User: How can a binder cover a surface that mixes exposed strand backbone, hydrophobic side chains and acidic groups that are costly to take out of water? That is the problem at this site on a type II toxin-antitoxin system HicB family antitoxin from a Bacteroidales bacterium.

The target sequence is: MKKKVTAVIETGPDHRYSIYSCDECLPYGVIGTGDTIPEAKEDFMCAYEEVKASIVESGEPFIDAEFVFRYDIPSFLQEFAYAFTLSGLERITGINQKQLGHYVSGYRKPSAKTIRRMEEGIHKFCEHLSEIHFVGV

The starting nanobody is: DVQLVESGGGLVQPGGSLRLSCAASESIFRYPNMAWYRQGPGEQRELVAVINRRGSTKYADSVKGRFTISRDNAKNMVYLLMSNLRPEDTAVYYCNRYGPGPWGQGTQVTVSS

Computed backbone of the complex, before any changes:
Amino acid sequence: MKKKVTAVIETGPDHRYSIYSCDECLPYGVIGTGDTIPEAKEDFMCAYEEVKASIVESGEPFIDAEFVFRYDIPSFLQEFAYAFTLSGLERITGINQKQLGHYVSGYRKPSAKTIRRMEEGIHKFCEHLSEIHFVGV
Amino acid sequence: DVQLVESGGGLVQPGGSLRLSCAASESIFRYPNMAWYRQGPGEQRELVAVINRRGSTKYADSVKGRFTISRDNAKNMVYLLMSNLRPEDTAVYYCNRYGPGPWGQGTQVTVSS
């Protein structure tokens, strides 16, 4: 039976992506990196298979994992910077753009309440976009 | 059965540098990940840095930009280069396969003025 485990996507100071498993539920850890999210996920999954092979080869019991990838706020902001300005995200989420900038720089960590507001705002915006219809069709 | 040997600790002044070494048995080094942990007086052991076989790394926030983990796969060695050391870095440092065990004796790092 596979355990569902969060794999956190974060950014480093070099703007590469890092993915690591949050591992208190597993007797092993996994990390991966890449210049893009797909590359980092691929590296992470390759690393997982290497850990699995090594544990199985040692004769130890292996606990299978199913990973759920979750963004931290800075990684989301970096990945979607091409589509959103900080002032635009303020309109969408209600979170002050100076605070958003502090999250990008790592100067401040968002609270759980702030994370929920961010997610709710983004989801409502996506629902609004999906209802757009243009004249002339 | 000796599986991990940490070395290179010592007494240094704040702002100083040390390079820790970890010799791992072949059975430990077979795992793709290697890590450094540390345990200060009266504290729980905490992760410091991880490196995988591909060279991907992760660092604790408290050491980012000051510490560098590296590995030599041909020699089954892992290293931790510690720069700009602070009194808060005082701890016994352990290497491990990024998992529950086994653990070595560790190497003491003491940073004091």

Model: Every structure and outcome here comes from computational prediction, with nothing measured in a lab. Numbering is sequential along each chain, without an antibody scheme.

The nanobody's Asn33, Asn52 and Tyr98 hydrogen-bond to the target's backbone at Gly29 or Ile31. Its Arg54, Lys58 and Arg97 pair with acidic side chains, while its Tyr31 and Pro32 lie against a target helix. This design is the current lead.

User: Would Tyr98Lys strengthen how the binder grips the target?

Model: No, it is predicted to weaken the grip greatly. In CDR3, Tyr98 rests against target Gly29, and their backbones share a hydrogen bond. With lysine, no reliable binding arrangement emerges. Lysine has the same backbone groups, so the tyrosine side chain probably helps hold them in place.

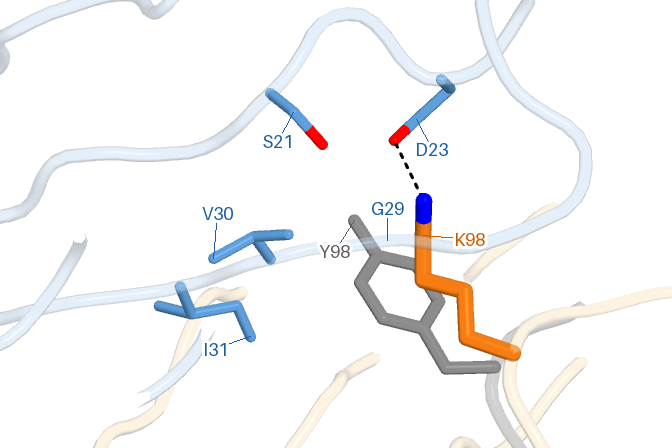
Tyr98Lys is shown near target Gly29, Val30 and Ile31, with the old side chain gray, the new one orange and target residues blue. Dashes in these pictures mark polar contacts in a single prediction; the text goes by what most predictions agree on, which may be fewer bonds.

User: Would Val50Thr + Tyr98Leu leave the nanobody binding any differently from the current lead?

Model: Yes, more weakly, by prediction. Val50 in CDR2 normally touches target Ile31, and Tyr98 pairs with target Gly29, but this variant cannot be placed with confidence. Adding a hydroxyl at a hydrophobic contact or removing the aromatic ring could each be responsible.

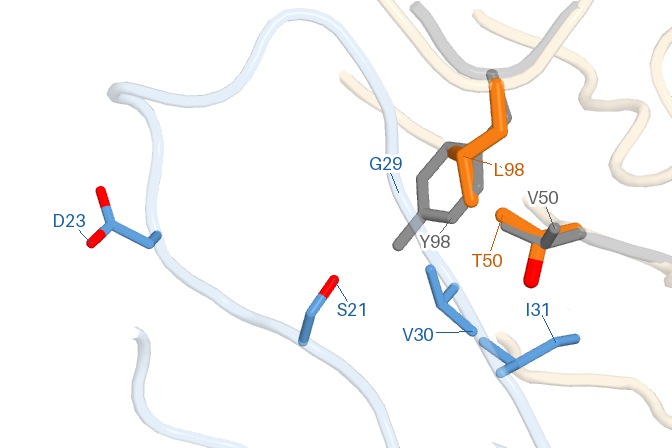
Val50Thr + Tyr98Leu is shown with target Ser21, Gly29, Val30 and Ile31.

User: Where does Arg30Lys + Pro32Leu + Ser56Trp stand relative to the current lead?

Model: Behind it in predicted binding. In the lead's CDR1, the Arg30 backbone hydrogen-bonds to target Ser54, and Pro32 meets target Glu50 and Val51. In CDR2, Ser56 hydrogen-bonds to target Thr33 and Asp43. The variant's placement is uncertain. Tryptophan may be too bulky for the serine's polar niche, though the other substitutions could contribute.

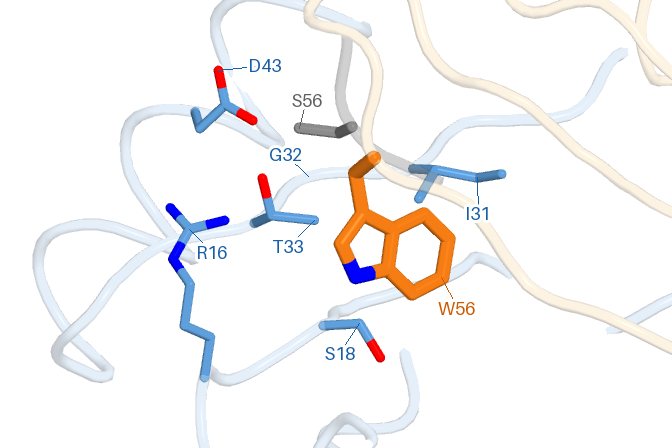
Ser56Trp is shown with target Gly32, Thr33 and Asp43.

User: Is Lys58Arg expected to be affinity-enhancing or affinity-reducing?

Model: It is expected to be enhancing, and this variant becomes the current lead. Lys58 in CDR2 forms a salt bridge with target Glu10 and leans on target Tyr20. Arginine keeps both interactions and also reaches target Ile31. Its broad, flat guanidinium group plausibly offers more packing surface while preserving the charge.

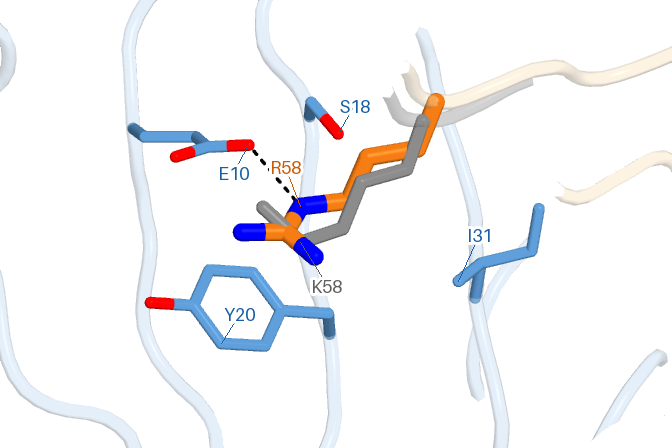
Lys58Arg is shown with target Glu10, Tyr20 and Ile31.

User: Would Arg54Ala + Ser56Thr tighten the binder's grip?

Model: No, the modelled grip is much weaker. Arg54 in CDR2 forms salt bridges with target Asp43 and Glu50, whereas alanine makes no lasting contact. Thr56 still touches target Thr33 but lacks serine's hydrogen bonds to that residue and Asp43. The binder's Asn52 also loses its bond to the target backbone. This suggests a connected polar network, although the substitutions' separate costs are unknown.

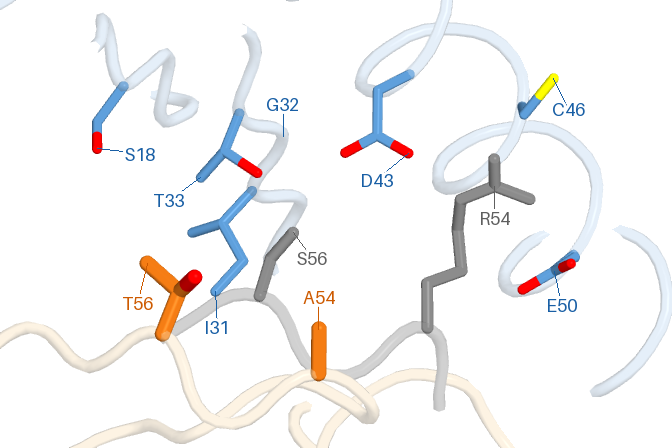
Arg54Ala + Ser56Thr is shown with target Thr33, Asp43 and Glu50.

User: Would Tyr31Leu + Asn52Ser + Pro100Ala make the nanobody bind any differently?

Model: Yes, it is predicted to bind more strongly, and all three substitutions enter the current lead. Locally, contact decreases. In CDR1, Leu31 only grazes target Ser54, where tyrosine lay against target Ile55. In CDR2, Ser52 stays against target Ile31 without asparagine's hydrogen bond to its backbone. In CDR3, Ala100 retains little of proline's contact with target Pro27.

Elsewhere, binder Arg53 gains a salt bridge to target Glu50, binder Arg54 meets target Cys46, and binder Tyr98 meets target Cys22. Smaller side chains may let the loops settle differently, but no single substitution can take the credit.

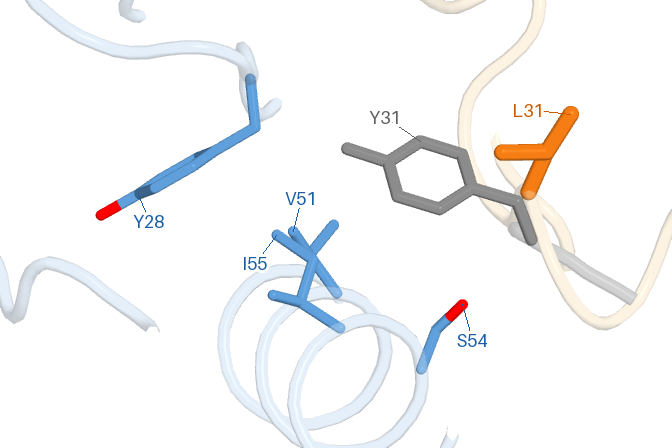
Tyr31Leu is shown with target Val51, Ser54 and Ile55.

User: Where does Ile28Ala + Asn33Ile stand against the current lead?

Model: Ahead in predicted binding, so it becomes the current lead. Position 28 in CDR1 has no persistent target contact with either side chain. Position 33, in the same loop, trades a hydrogen bond to the backbone of target Gly29 for packing against target Val30, Ala47 and Val51. Binder Arg53 loses its salt bridge. Covering that hydrophobic patch with isoleucine is a plausible source of the gain, though its effect is not isolated.

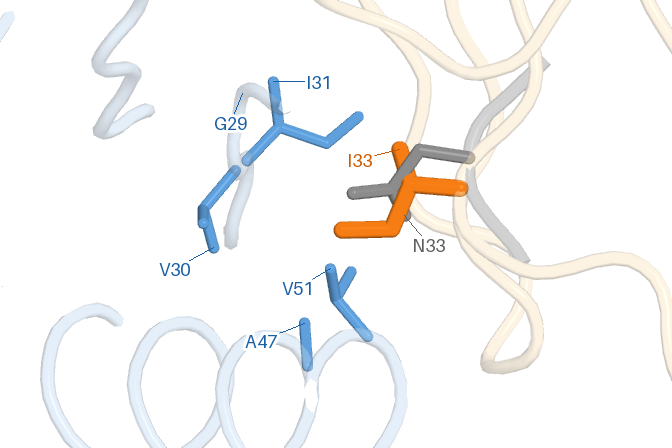
Asn33Ile is shown with target Gly29, Val30, Ala47 and Val51.

User: Is Ile33His + Tyr98Phe expected to enhance or reduce affinity?

Model: It is expected to reduce it sharply. In the current lead, Ile33 covers the hydrophobic patch, while Tyr98 lies across target Cys22, Gly29, Val30 and Ile31 and keeps its backbone bond. The variant has no dependable docked structure. Polar histidine may suit the patch poorly, or the tyrosine hydroxyl may matter in a way the contacts do not reveal.

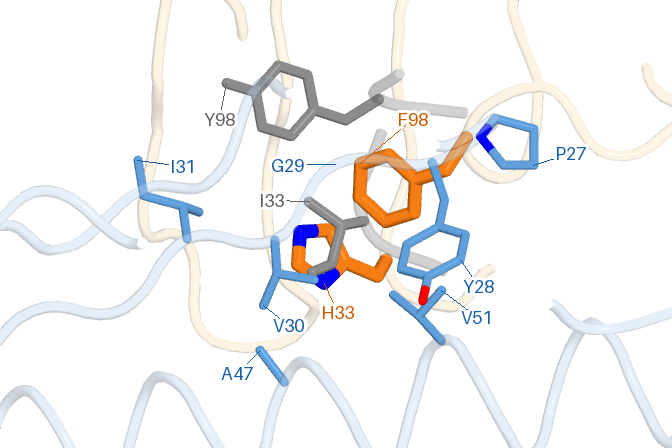
Ile33His + Tyr98Phe is shown with target Gly29, Val30, Ala47 and Val51.

User: Would Ile33Ser + Arg58Tyr strengthen the hold on the target?

Model: No, the computed hold is far weaker. Ser33 gives up the hydrophobic patch and just brushes target Ile31. Tyr58 touches that same residue but lacks arginine's salt bridge to target Glu10 and its contact with target Tyr20. The nanobody shifts, and its Ser52, Ser56 and Tyr98 lose contact with target Ile31, Gly32 and Cys22, respectively. Both lost packing and lost charge pairing could contribute.

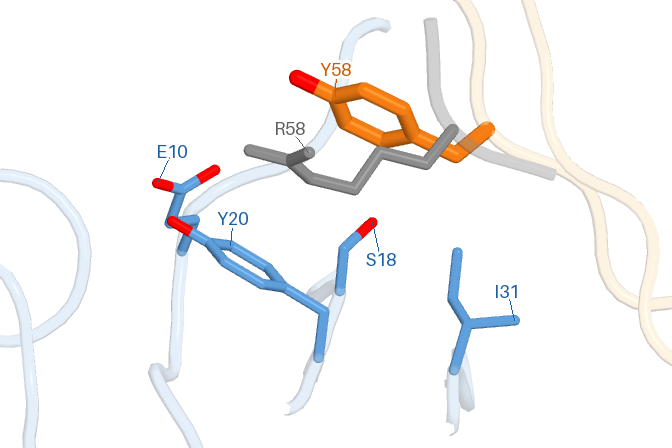
Arg58Tyr is shown with target Glu10, Tyr20 and Ile31.

User: Would Ile33Trp + Gly99Ile change how well the nanobody binds?

Model: Yes, it is predicted to bind much more weakly. Ile33 fits against target Val30, Ala47 and Val51, while Gly99 in CDR3 skims target Cys22 and the loop from Leu26 to Gly29. No convincing complex emerges for the variant. Both substitutions add bulk, so crowding is plausible, and CDR3 may also need glycine's backbone freedom.

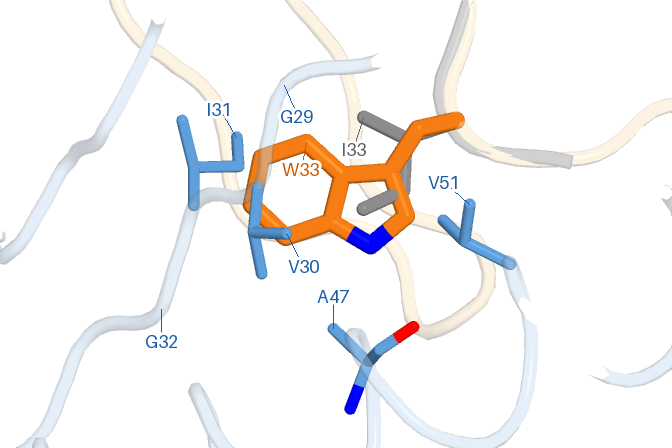
Ile33Trp is shown near target Val30, Ala47 and Val51, with the variant laid onto the earlier design's pose.

User: How does Arg30Phe + Arg54Val + Tyr98Trp compare with the current lead?

Model: It falls far behind in predicted binding. The lead's Arg30 only skirts the target helix, but Arg54 pairs with target Asp43 and lies against Cys46 and Glu50 there, and Tyr98 sits across the target's Gly29 region. The new contacts are uncertain. Valine cannot form the salt bridge, and tryptophan may not fit the tyrosine's space.

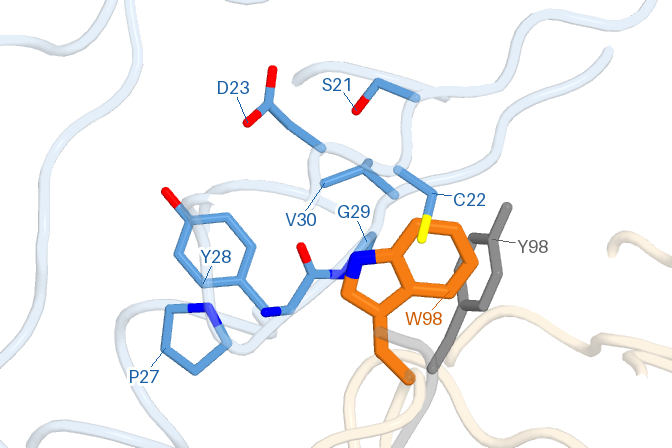
Tyr98Trp is shown near target Cys22, Gly29 and Val30, superimposed on the earlier design's pose.

User: Is Tyr98Asp expected to raise or lower affinity?

Model: It is expected to lower it greatly. Tyrosine provides packing against target Cys22 and Gly29 through Ile31, and with aspartate the nanobody has no well-defined placement. A short, charged side chain probably cannot cover this surface and is costly to strip of water, which would also fit the lysine result as a penalty on charge.

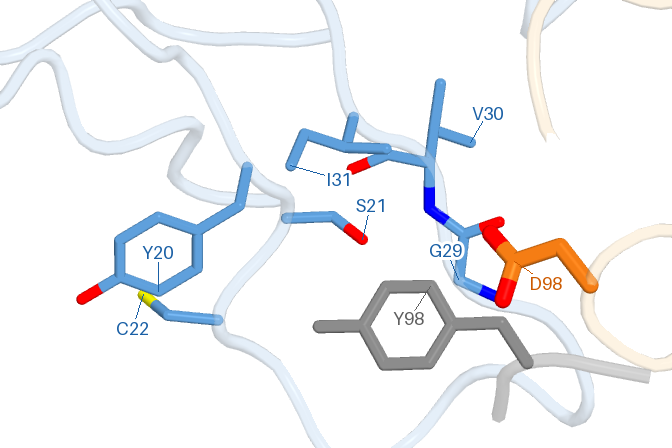
Tyr98Asp is shown with target Cys22, Gly29, Val30 and Ile31.

User: Would Arg30His + Ser52Arg give the binder a firmer grip?

Model: No, the predicted grip is far weaker. Arg30 lightly touches target Ala53, Ser54 and Glu57, and Ser52 sits against target Ile31. Where the variant would sit is unclear. Position 52 accommodates asparagine or serine, so a long, charged arginine may overfill it, though an effect of histidine cannot be excluded.

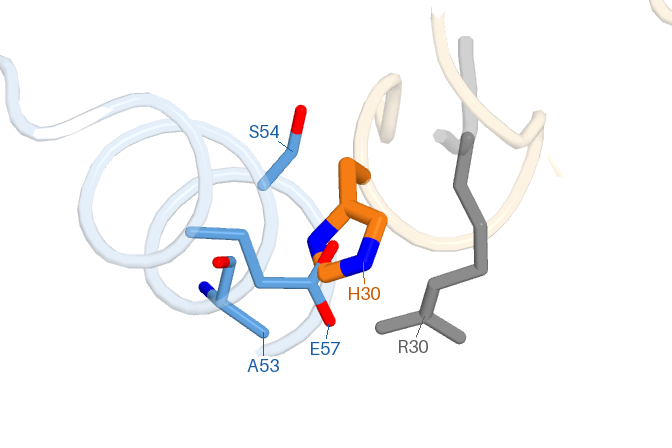
Arg30His is shown near target Ala53, Ser54 and Glu57, overlaid on the earlier design's pose.

User: Would Pro32Asp + Thr57Gly + Arg97Asn bind any differently from the current lead?

Model: Yes, much more weakly in the prediction. Pro32 rests on target Val51 and Ser54, and Thr57 in CDR2 grazes target Ile31 and Thr33. Arg97 in CDR3 hydrogen-bonds to the backbone of target Pro27, lies along target Ile55 and pairs with target Glu60. The variant yields no trustworthy arrangement. Adding an acid while removing a positive charge probably suits this acidic site poorly, and glycine may loosen CDR2.

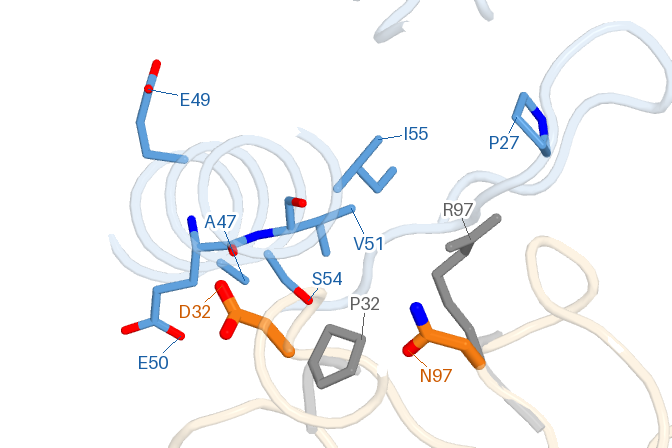
Pro32Asp + Arg97Asn is shown near target Pro27, Val51, Ser54 and Ile55, laid onto the earlier design's pose.

User: Where does Val50Pro + Tyr98Arg stand relative to the current lead?

Model: Far behind in modelled binding. The lead's Val50 and Tyr98 both touch target Ile31, and the variant's contacts cannot be assigned reliably. Proline may distort the binder's strand, while arginine puts a charge where the aromatic ring lay.

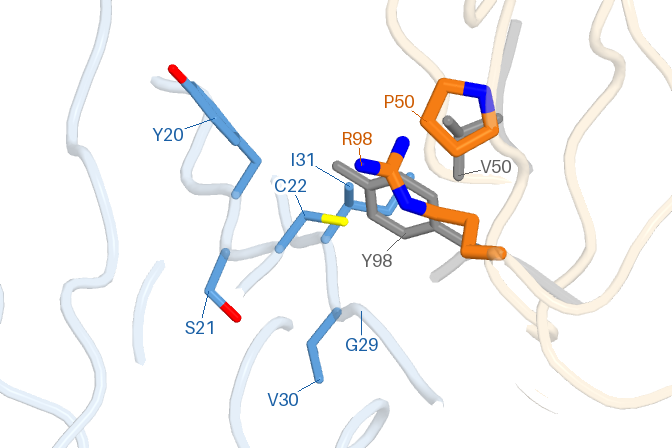
Val50Pro + Tyr98Arg is shown near target Cys22, Gly29 and Ile31, superimposed on the earlier design's pose.

User: Which design is best overall, and what does this target want from a binder?

Model: The best carries Ile28Ala + Tyr31Leu + Asn33Ile + Asn52Ser + Lys58Arg + Pro100Ala. Its predicted binding is far better than the starting design's, and its interface is modelled with confidence.

Its sequence is: DVQLVESGGGLVQPGGSLRLSCAASESAFRLPIMAWYRQGPGEQRELVAVISRRGSTRYADSVKGRFTISRDNAKNMVYLLMSNLRPEDTAVYYCNRYGAGPWGQGTQVTVSS

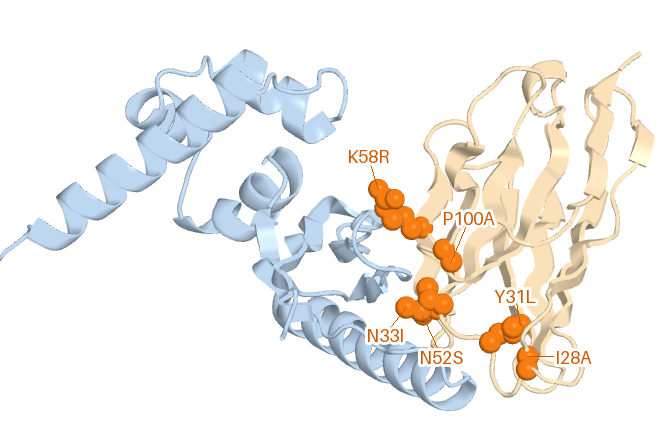
The whole final complex is shown with the target pale blue, the binder pale orange and side chains that differ from the start as orange spheres.

The predictions favor a closely fitted hydrophobic center. On the binder, that means Tyr98 with its backbone paired to target Gly29, aliphatic Ile33 on target Val30, Ala47 and Val51, Pro32 against the helix, and Val50 and a small Ser52 beside target Ile31.

Around that center, they favor binder arginines at 54, 58 and 97, facing target Asp43, Glu10 and Glu60, and a small hydrogen-bonding Ser56 beside target Thr33. Binder positions 28, 31 and 100 tolerate smaller side chains.

They disfavor charge at binder position 98, and every variant replacing that tyrosine fares worse. With less certainty, because those substitutions come in combination, they also argue against polar or oversized residues at 33, bulk at 52, 56 or 99, and removing the positive charges that meet the target's acids.